Q: What is the target, and where does the binder sit on it?

A: The target is a nuclear transport factor 2 family protein from Bacteroidota. The site takes in one side of a helix, neighbouring strands and nearby loops. The structures and binding effects discussed here all come from computation, not measurement.

Q: Here is the target sequence: MQKLQSLLIILFIILNACSKKKPSMEEEKIKLLINECYLNGALNTMKTQEMRRGYHKDFAIFYKEGTSLQKLPLENWITMVETYKNGPDHNNGLRNFKGEIAQIDITQDAAFVKLKLYRNNTLIFTDYITLLKFEKQWQIVTKIYHSHIKNPWVL

And here is the starting design, a 63-residue minibinder: DESESEEEERRRMREAHEYVRAIQRVRANPDDEEALAVLRKYDDPEEREELRHNVSKMLLKFN

Modelled complex:
């Protein structure tokens, strides 16, 4: 009886260990990069040095205007963040997001992250972020997104 | 009145984009006379503060 129970417990532990994916080193690097350079750097603390560290210089946000595809280059986006941080609206809570990594997918030196952004427990944005690995370092290279509310600039 | 408000909003967004681009151009080249001329259009402190507010609104659309 006790030997069978011990075998069942050991098997349960083995089955649970086998069913759980251990994050790869590369996955942990990407998660850290997203947290430091996007969630904290670009969004919550607006530390634009972290943006320049985490993003390729040719990074862009791509967005639609009608049928047109538009492009917001990294340096323009950084300038917008700096203007916001130094402006009259900088601390009204609108840029206070909690991030949830919904999916991360890595193939060698290419990756994407699906990220959900919440403000006050309301889903505001879904981001699709792409990354490339340059000389052992991941860099963010594109973002596209969807806004789940019409006016994300209003609480 | 909504169409006039929407057209005014589009104009303000275009001005915010122009201003942000001019800042970036001057940062990259402090002698960029075209970009400096754009910045000088907003030397009036009240107009510049309204423009900064419009930049904030634009930023929050992109997160």
């Amino acid at each position: 009886m006790q030997k069978l129970q011990s075998l069942l417990i050991i098997l349960f532990i083995i089955l649970n260990a086998c069913s759980k994916k251990k994050p790869s080193m590369e996955e942990e690097k990407i998660k850290l990069l997203i947290n430091e350079c996007y969630l904290n750097g670009a969004l919550n603390t607006m530390k634009t040095q972290e943006m320049r560290r985490g993003y390729h210089k040719d990074f862009a946000i791509f967005y639609k205007e009608g049928t047109s595809l538009q492009k917001l280059p990294l340096e323009n986006w950084i300038t917008m963040v700096e203007t916001y941080k130094n402006g009259p609206d900088h601390n009204n809570g609108l840029r206070n997001f909690k991030g949830e990594i919904a999916q991360i997918d890595i193939t060698q030196d290419a990756a994407f992250v699906k990220l959900k952004l919440y403000r006050n427990n309301t889903l505001i944005f879904t981001d699709y972020i792409t990354l490339l690995k340059f000389e052992k370092q991941w860099q963010i290279v594109t973002k596209i997104y969807h806004s789940h509310i019409k006016n994300p600039w209003v609480l | 009145d909504e169409s006039e408000s929407e057209e005014e909003e589009r104009r303000r967004m275009r001005e915010a984009h122009e201003y942000v681009r001019a800042i970036q151009r001057v940062r990259a080249n402090p002698d960029d006379e075209e970009a400096l001329a754009v910045l000088r259009k907003y030397d009036d402190p009240e107009e510049r503060e309204e423009l900064r507010h419009n930049v904030s609104k634009m930023l929050l659309k992109f997160n």

How do the two meet?

A: The binder's first helix lies against the target helix bearing Thr79. Its third helix and tail meet that helix too, and reach the loops and strands. Each trial compares one mutation with the baseline, the best design so far.

Q: Relative to the starting baseline, does asparagine in place of Gln24 make a tighter or a looser binder?

A: Far tighter, by prediction, so it becomes the baseline. Glutamine, on the first helix, simply rests against the target's Glu75. Asparagine keeps that contact and hydrogen bonds to the Glu75 backbone, Asn76 and Thr79. Being one carbon shorter probably sets its amide at a suitable distance, outweighing contacts lost near the binder's tail.

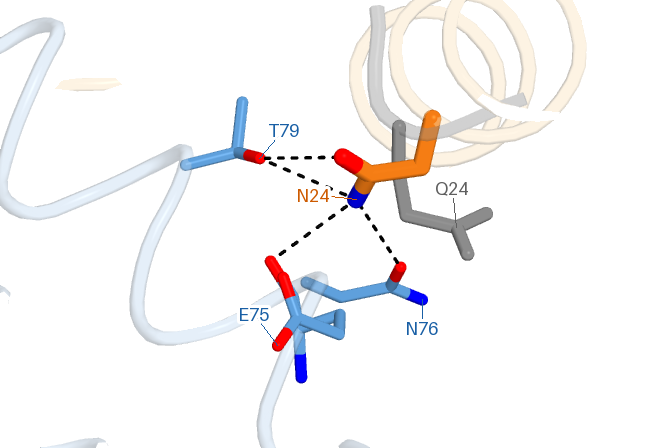
Asparagine (orange) in place of Gln24 (gray), with target residues Glu75, Asn76 and Thr79 (blue). These views use one predicted model apiece and draw its polar contacts as dashes; the text follows the consensus of the predictions, so the two can differ.

Q: True or false: glycine in place of Asn63 weakens binding.

A: False; predicted binding strengthens, and glycine is carried forward. The terminal asparagine hydrogen bonds to the target's Tyr38 and touches Leu43 and Phe125. Glycine gives these up, keeps a backbone hydrogen bond to Arg95 and adds one to Trp77. The binder's Lys61 and Phe62 also regain contacts with target Tyr145 and Met80. Burying a polar amide among hydrophobic residues may cost more than it returns.

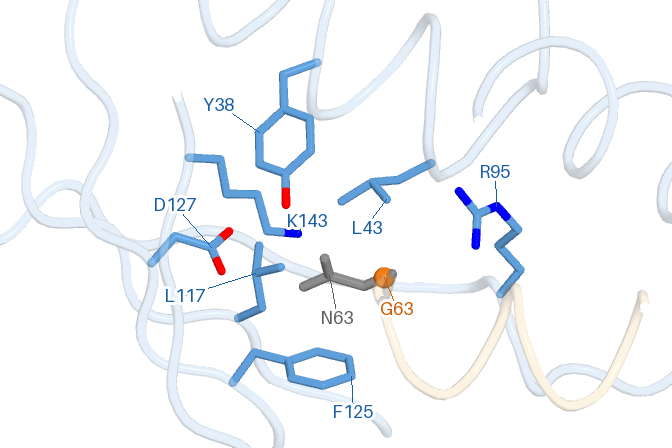
Glycine in place of Asn63, with target Tyr38, Leu43, Arg95 and Phe125.

Q: Is tyrosine in place of Val55 an upgrade or a downgrade?

A: A large predicted downgrade, so valine stays. From the third helix, valine fits against the target's Met80 and Thr83, whereas tyrosine meets only Thr83. The ring is probably too bulky for where the two helices meet.

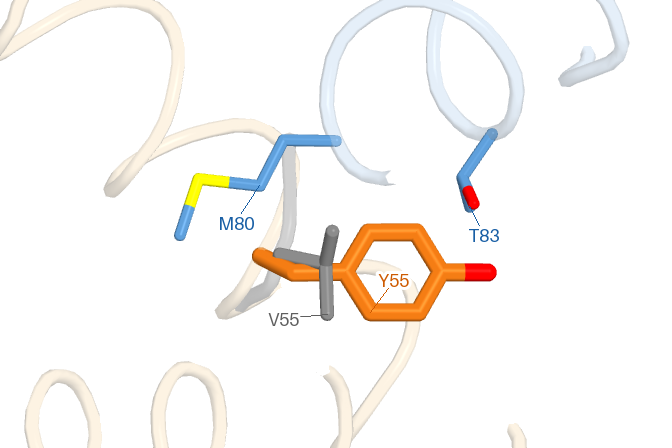
Tyrosine in place of Val55, beside target Met80 and Thr83.

Q: Does glutamine in place of Lys61 give a poorer binder than the baseline?

A: No, an equivalent one in the predictions, and the baseline stands. Near the end of the third helix, both residues touch the target's Trp153 and hydrogen bond to Tyr145 through their backbone. The positive charge seems to add little.

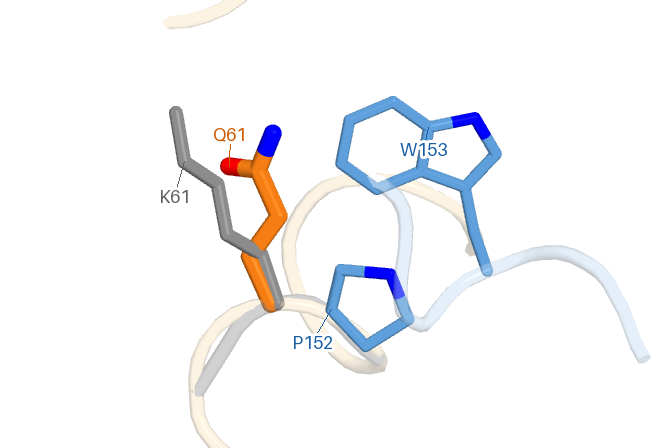
Glutamine in place of Lys61, near target Pro152 and Trp153.

Q: With alanine in place of Leu60, does the binder still hold on as well?

A: Yes, it is expected to hold even better, and this becomes the baseline. Leucine, on the third helix, contacts the target's Tyr84, Leu94 and Trp153; alanine here keeps just Trp153. However, the binder's Glu49, Arg52 and His53 gain contacts with target Pro88, Thr83 and Trp153, respectively, while Lys61 loses Trp153. A smaller side chain may let the whole helix settle more comfortably.

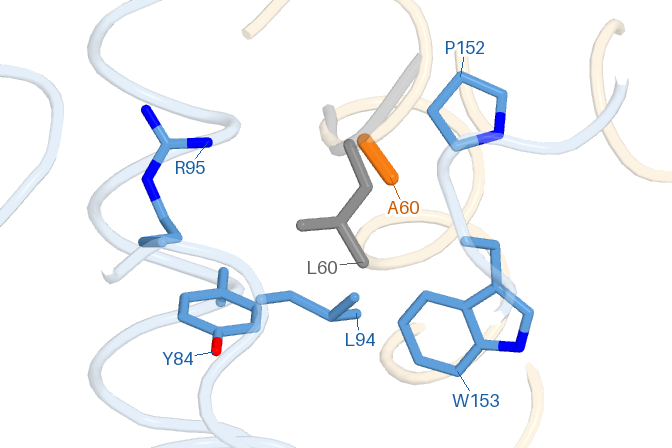
Alanine in place of Leu60, with target Tyr84, Leu94 and Trp153.

Q: Would a variant with isoleucine in place of Arg52 bind less well?

A: No, about as well, as modelled, so arginine remains. This third-helix arginine touches the target's Thr83 and Pro88. Isoleucine reaches only Thr83, and the binder's Glu49 also loses Pro88, while a like-charge approach between binder Arg27 and the target's own Arg52 disappears. These changes may be minor or may cancel.

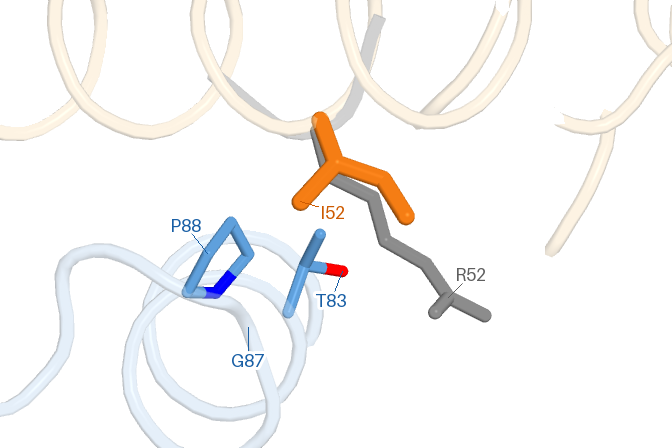
Isoleucine in place of the binder's Arg52, near target Thr83, Gly87 and Pro88.

Q: Is binding tighter or looser with valine in place of Gly63?

A: Neither; computed affinity is level with the baseline, which keeps glycine. Valine retains the backbone bond to target Arg95, loses the one to Trp77, and nestles among Tyr38, Leu43, Phe97, Leu117 and Phe125. Nonpolar packing plausibly makes up for the lost bond, which fits the idea that asparagine's drawback is polarity more than size.

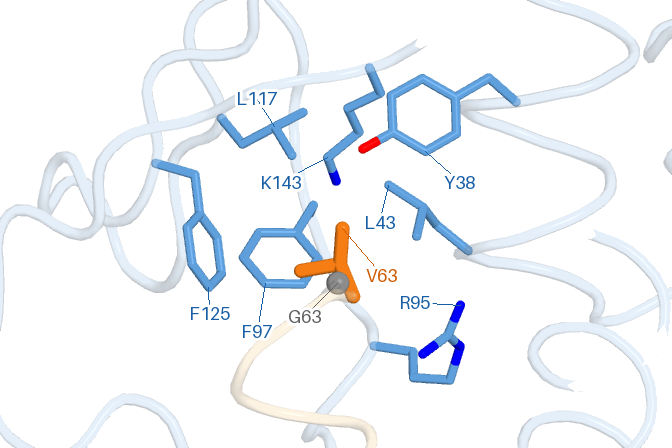
Valine in place of Gly63, among target Tyr38, Leu43, Phe97, Leu117 and Phe125.

Q: True or false: phenylalanine in place of Asn24 makes a weaker binder.

A: True, it is predicted to be weaker, and asparagine stays. The ring leans on the target's Glu75 but cannot reproduce the hydrogen bonds to its backbone, Asn76 and Thr79. The binder's Arg27 loses its bond to Thr79 as well. This patch appears to reward well-placed polar groups.

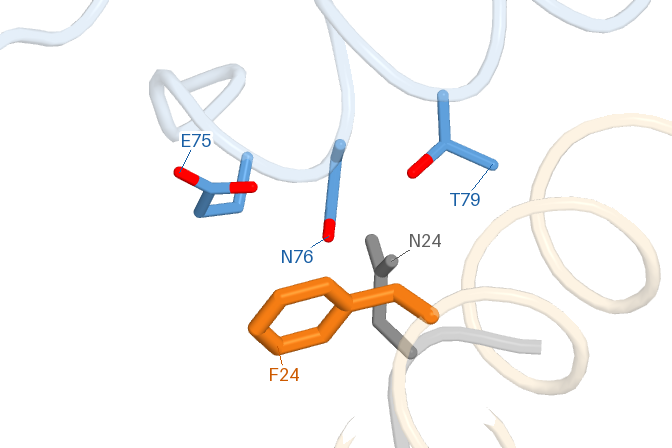
Phenylalanine in place of Asn24, facing target Glu75, Asn76 and Thr79.

Q: Is isoleucine in place of Lys57 an upgrade or a downgrade?

A: A sideways move in predicted binding, leaving the baseline unchanged. Either side chain lies against the target's Trp153 from the third helix, so a stretch of hydrocarbon may be enough. The binder's Arg52 loses touch with target Pro88 at no evident cost.

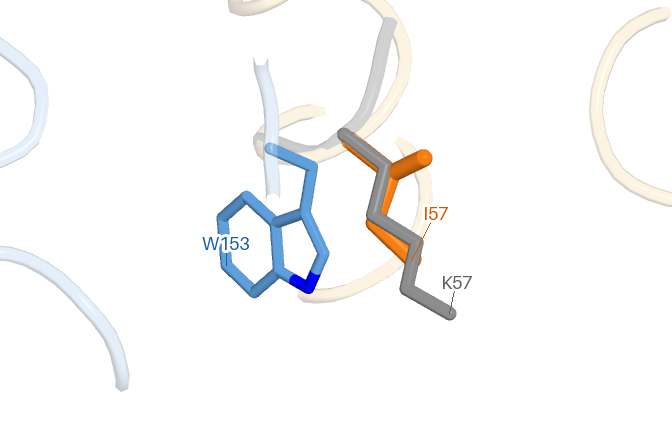
Isoleucine in place of Lys57, beside target Trp153.

Q: Is the binder poorer with glutamine in place of Ile23?

A: Yes, predicted binding is poorer, so isoleucine is retained. Both touch the target's Thr79 from the first helix, and the contacts do not explain the difference. Possibly a nonpolar side chain better suits the threonine's methyl group.

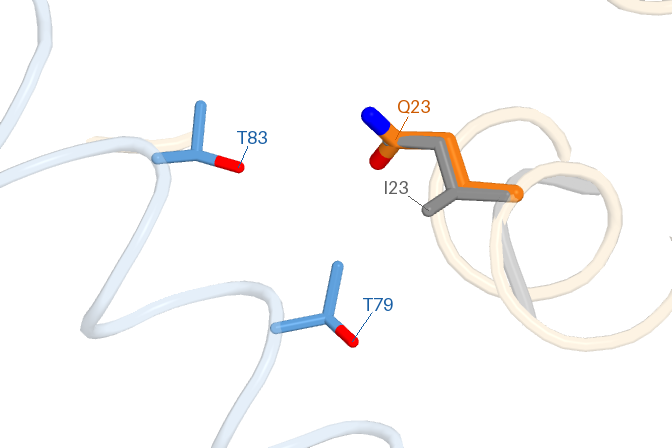
Glutamine in place of Ile23, with target Thr79 and Thr83.

Q: Does the binder hold on as well as before with lysine in place of Leu59?

A: No, it is predicted to hold far less well, and leucine stays. Leucine extends from the third helix to sit among the target's Met80, Val81, Tyr84 and Arg95. The lysine variant cannot be placed reliably, so its contacts are unknown. A likely cause is burying a positive charge in a largely hydrophobic hollow beside an arginine.

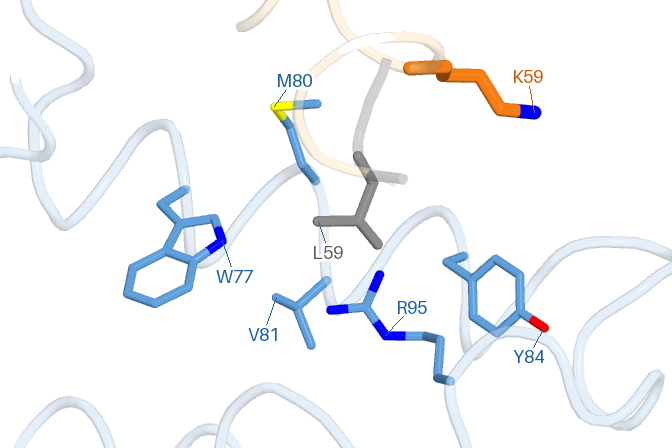
Lysine in place of Leu59, with target Trp77, Met80, Val81, Tyr84 and Arg95.

Q: Would the design bind less well with tryptophan in place of Arg27?

A: Yes, less well by prediction, so the mutation is dropped. Arginine, on the first helix, forms a salt bridge with the target's Glu82 and a hydrogen bond with Thr79. Tryptophan finds no lasting contact, which suggests that arginine's charge and reach matter here.

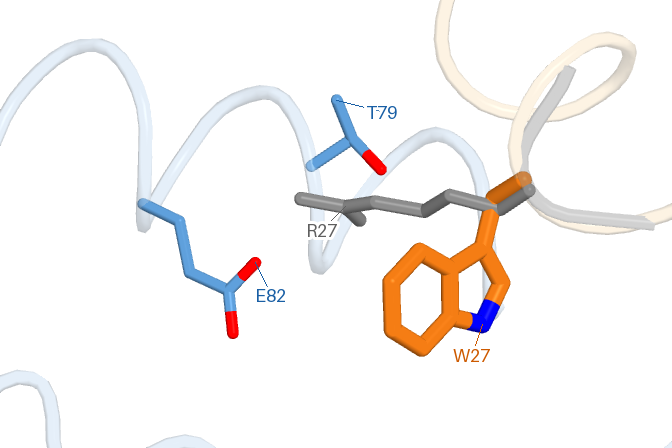
Tryptophan in place of Arg27, near target Thr79 and Glu82.

Q: Does tyrosine in place of Leu59 make binding tighter or looser?

A: Neither; modelled affinity roughly matches the baseline, which keeps leucine. Tyrosine preserves leucine's contacts, adds the target's Trp77 and hydrogen bonds to the backbone of Ala42. Other contacts come and go: binder Ala60 gains a backbone bond to target Arg95, for instance, while binder Val20 loses Met80. The hollow seems to accept a larger uncharged residue without net benefit.

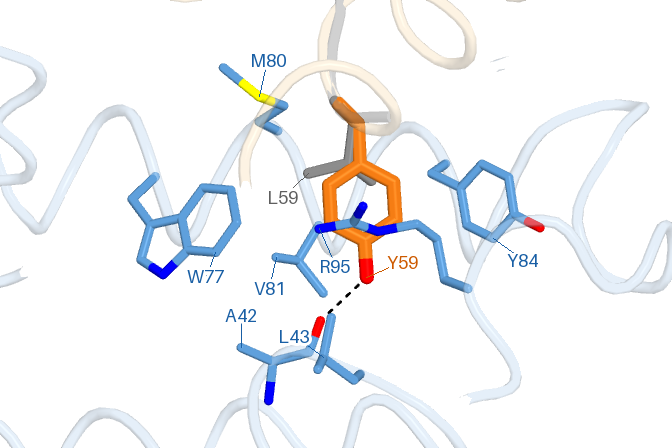
Tyrosine in place of Leu59, among target Ala42, Trp77, Met80, Val81, Tyr84 and Arg95.

Q: True or false: tryptophan in place of Phe62 weakens binding.

A: True, computed binding is weaker, and phenylalanine remains. At the end of the third helix, both rings contact the target's Ile61, Tyr63, Leu72, Met80 and Tyr145, with a backbone bond to Lys143. The contacts offer no explanation, though the larger ring may fit this pocket less easily.

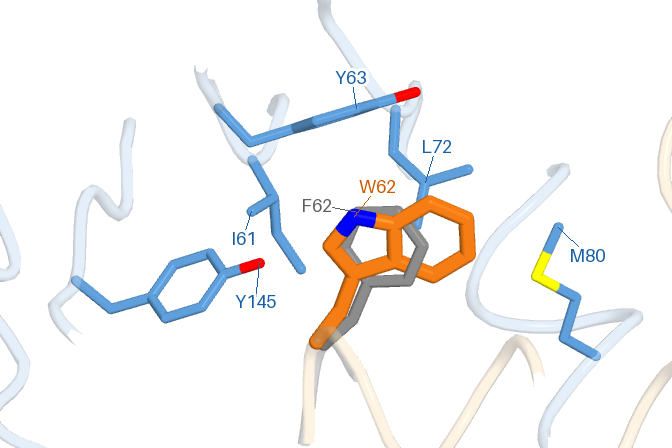
Tryptophan in place of Phe62, among target Ile61, Tyr63, Leu72, Met80 and Tyr145.

Q: Is lysine in place of Arg12 an upgrade or a downgrade?

A: Neither, according to the predictions, so the baseline holds. This first-helix position makes no persistent contact with the target in either form, and the mutation preserves its charge.

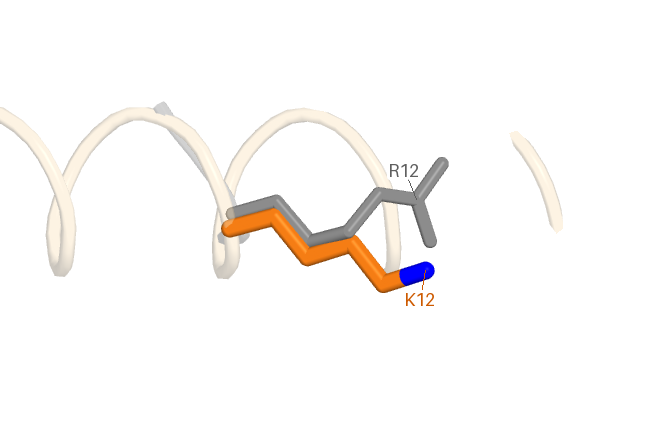
Lysine in place of Arg12, with no target residue close enough to show.

Q: Does asparagine in place of Lys61 make a poorer binder?

A: No, its predicted binding is equivalent, and lysine stays. The backbone bond to the target's Tyr145 survives, as it does with glutamine, although binder Arg52 slips away from target Pro88. A contact made through the backbone probably explains this tolerance.

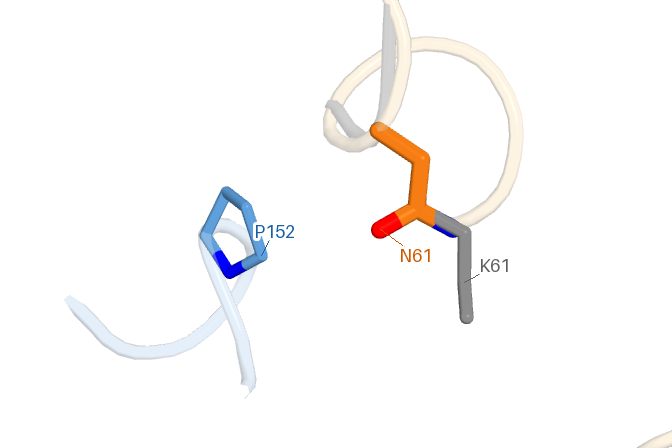
Asparagine in place of Lys61, near target Pro152.

Q: With methionine in place of Leu51, does the binder still hold on as well?

A: Yes, and better in the predictions, making this the new baseline. Neither residue at this third-helix position touches the target consistently, so contacts do not account for the gain. An effect on the binder's own packing is one possibility.

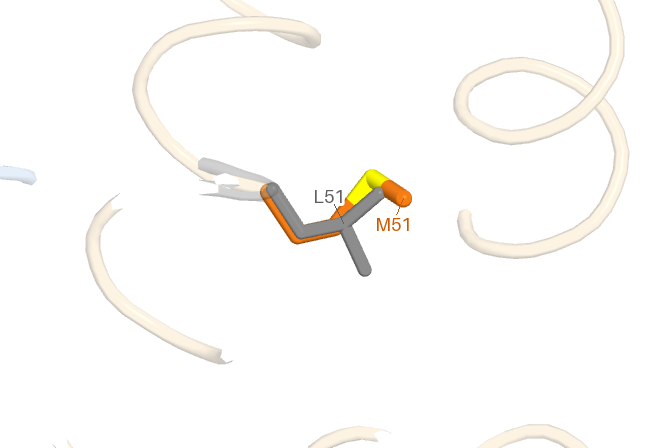
Methionine in place of Leu51, with no target residue near enough to draw.

Q: Would a variant with lysine in place of Ala60 bind less well than that baseline?

A: Yes, it is expected to bind far less well, so alanine is kept. In this comparison both touch the target's Leu94 and Trp153, but with lysine the binder's His53 and Ser56 lose Trp153. Since leucine also trails alanine, long side chains may crowd the helix against this part of the target, and charge may add to the penalty.

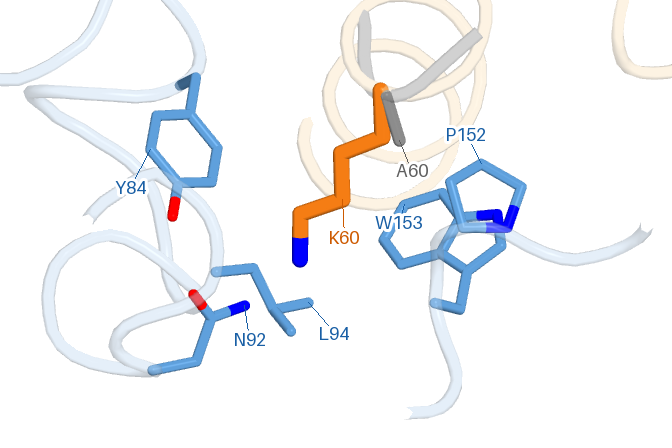
Lysine in place of Ala60, with target Tyr84, Leu94 and Trp153.

Q: Which design is best overall?

A: The one with asparagine in place of Gln24, methionine in place of Leu51, alanine in place of Leu60 and glycine in place of Asn63. It is predicted to bind far better than the start, with a confidently modelled interface.

Its sequence is: DESESEEEERRRMREAHEYVRAINRVRANPDDEEALAVLRKYDDPEEREEMRHNVSKMLAKFG

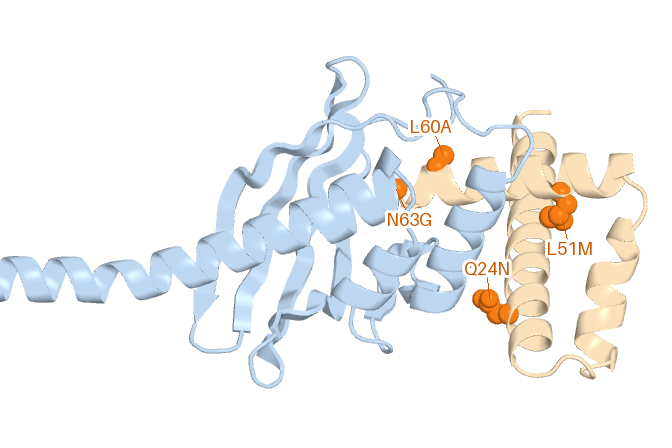
The final complex, with the target pale blue, the binder pale orange and side chains that differ from the start as orange spheres.

Q: What does this target want from a binder?

A: On the binder's first helix, the predictions favor a short hydrogen-bonding amide at 24 for the target's Glu75, Asn76 and Thr79, arginine at 27 for Glu82, and nonpolar isoleucine at 23.

On the third helix, they favor hydrophobic residues of a fitting size: compact valine at 55 against target Met80 and Thr83, leucine or tyrosine at 59 beside Val81 and Tyr84, small alanine at 60 by Trp153, and phenylalanine at 62 against the strands. Glycine or valine suits the terminal position, and methionine helps at 51 for reasons that remain unclear. Binder positions 12, 52, 57 and 61 tolerate the mutations tried.

The predictions weigh most heavily against lysine at 59 or 60 and tyrosine at 55. They also favor avoiding aromatic replacements for the polar contacts at 24 and 27, an amide at 23 or 63, and a larger ring at 62.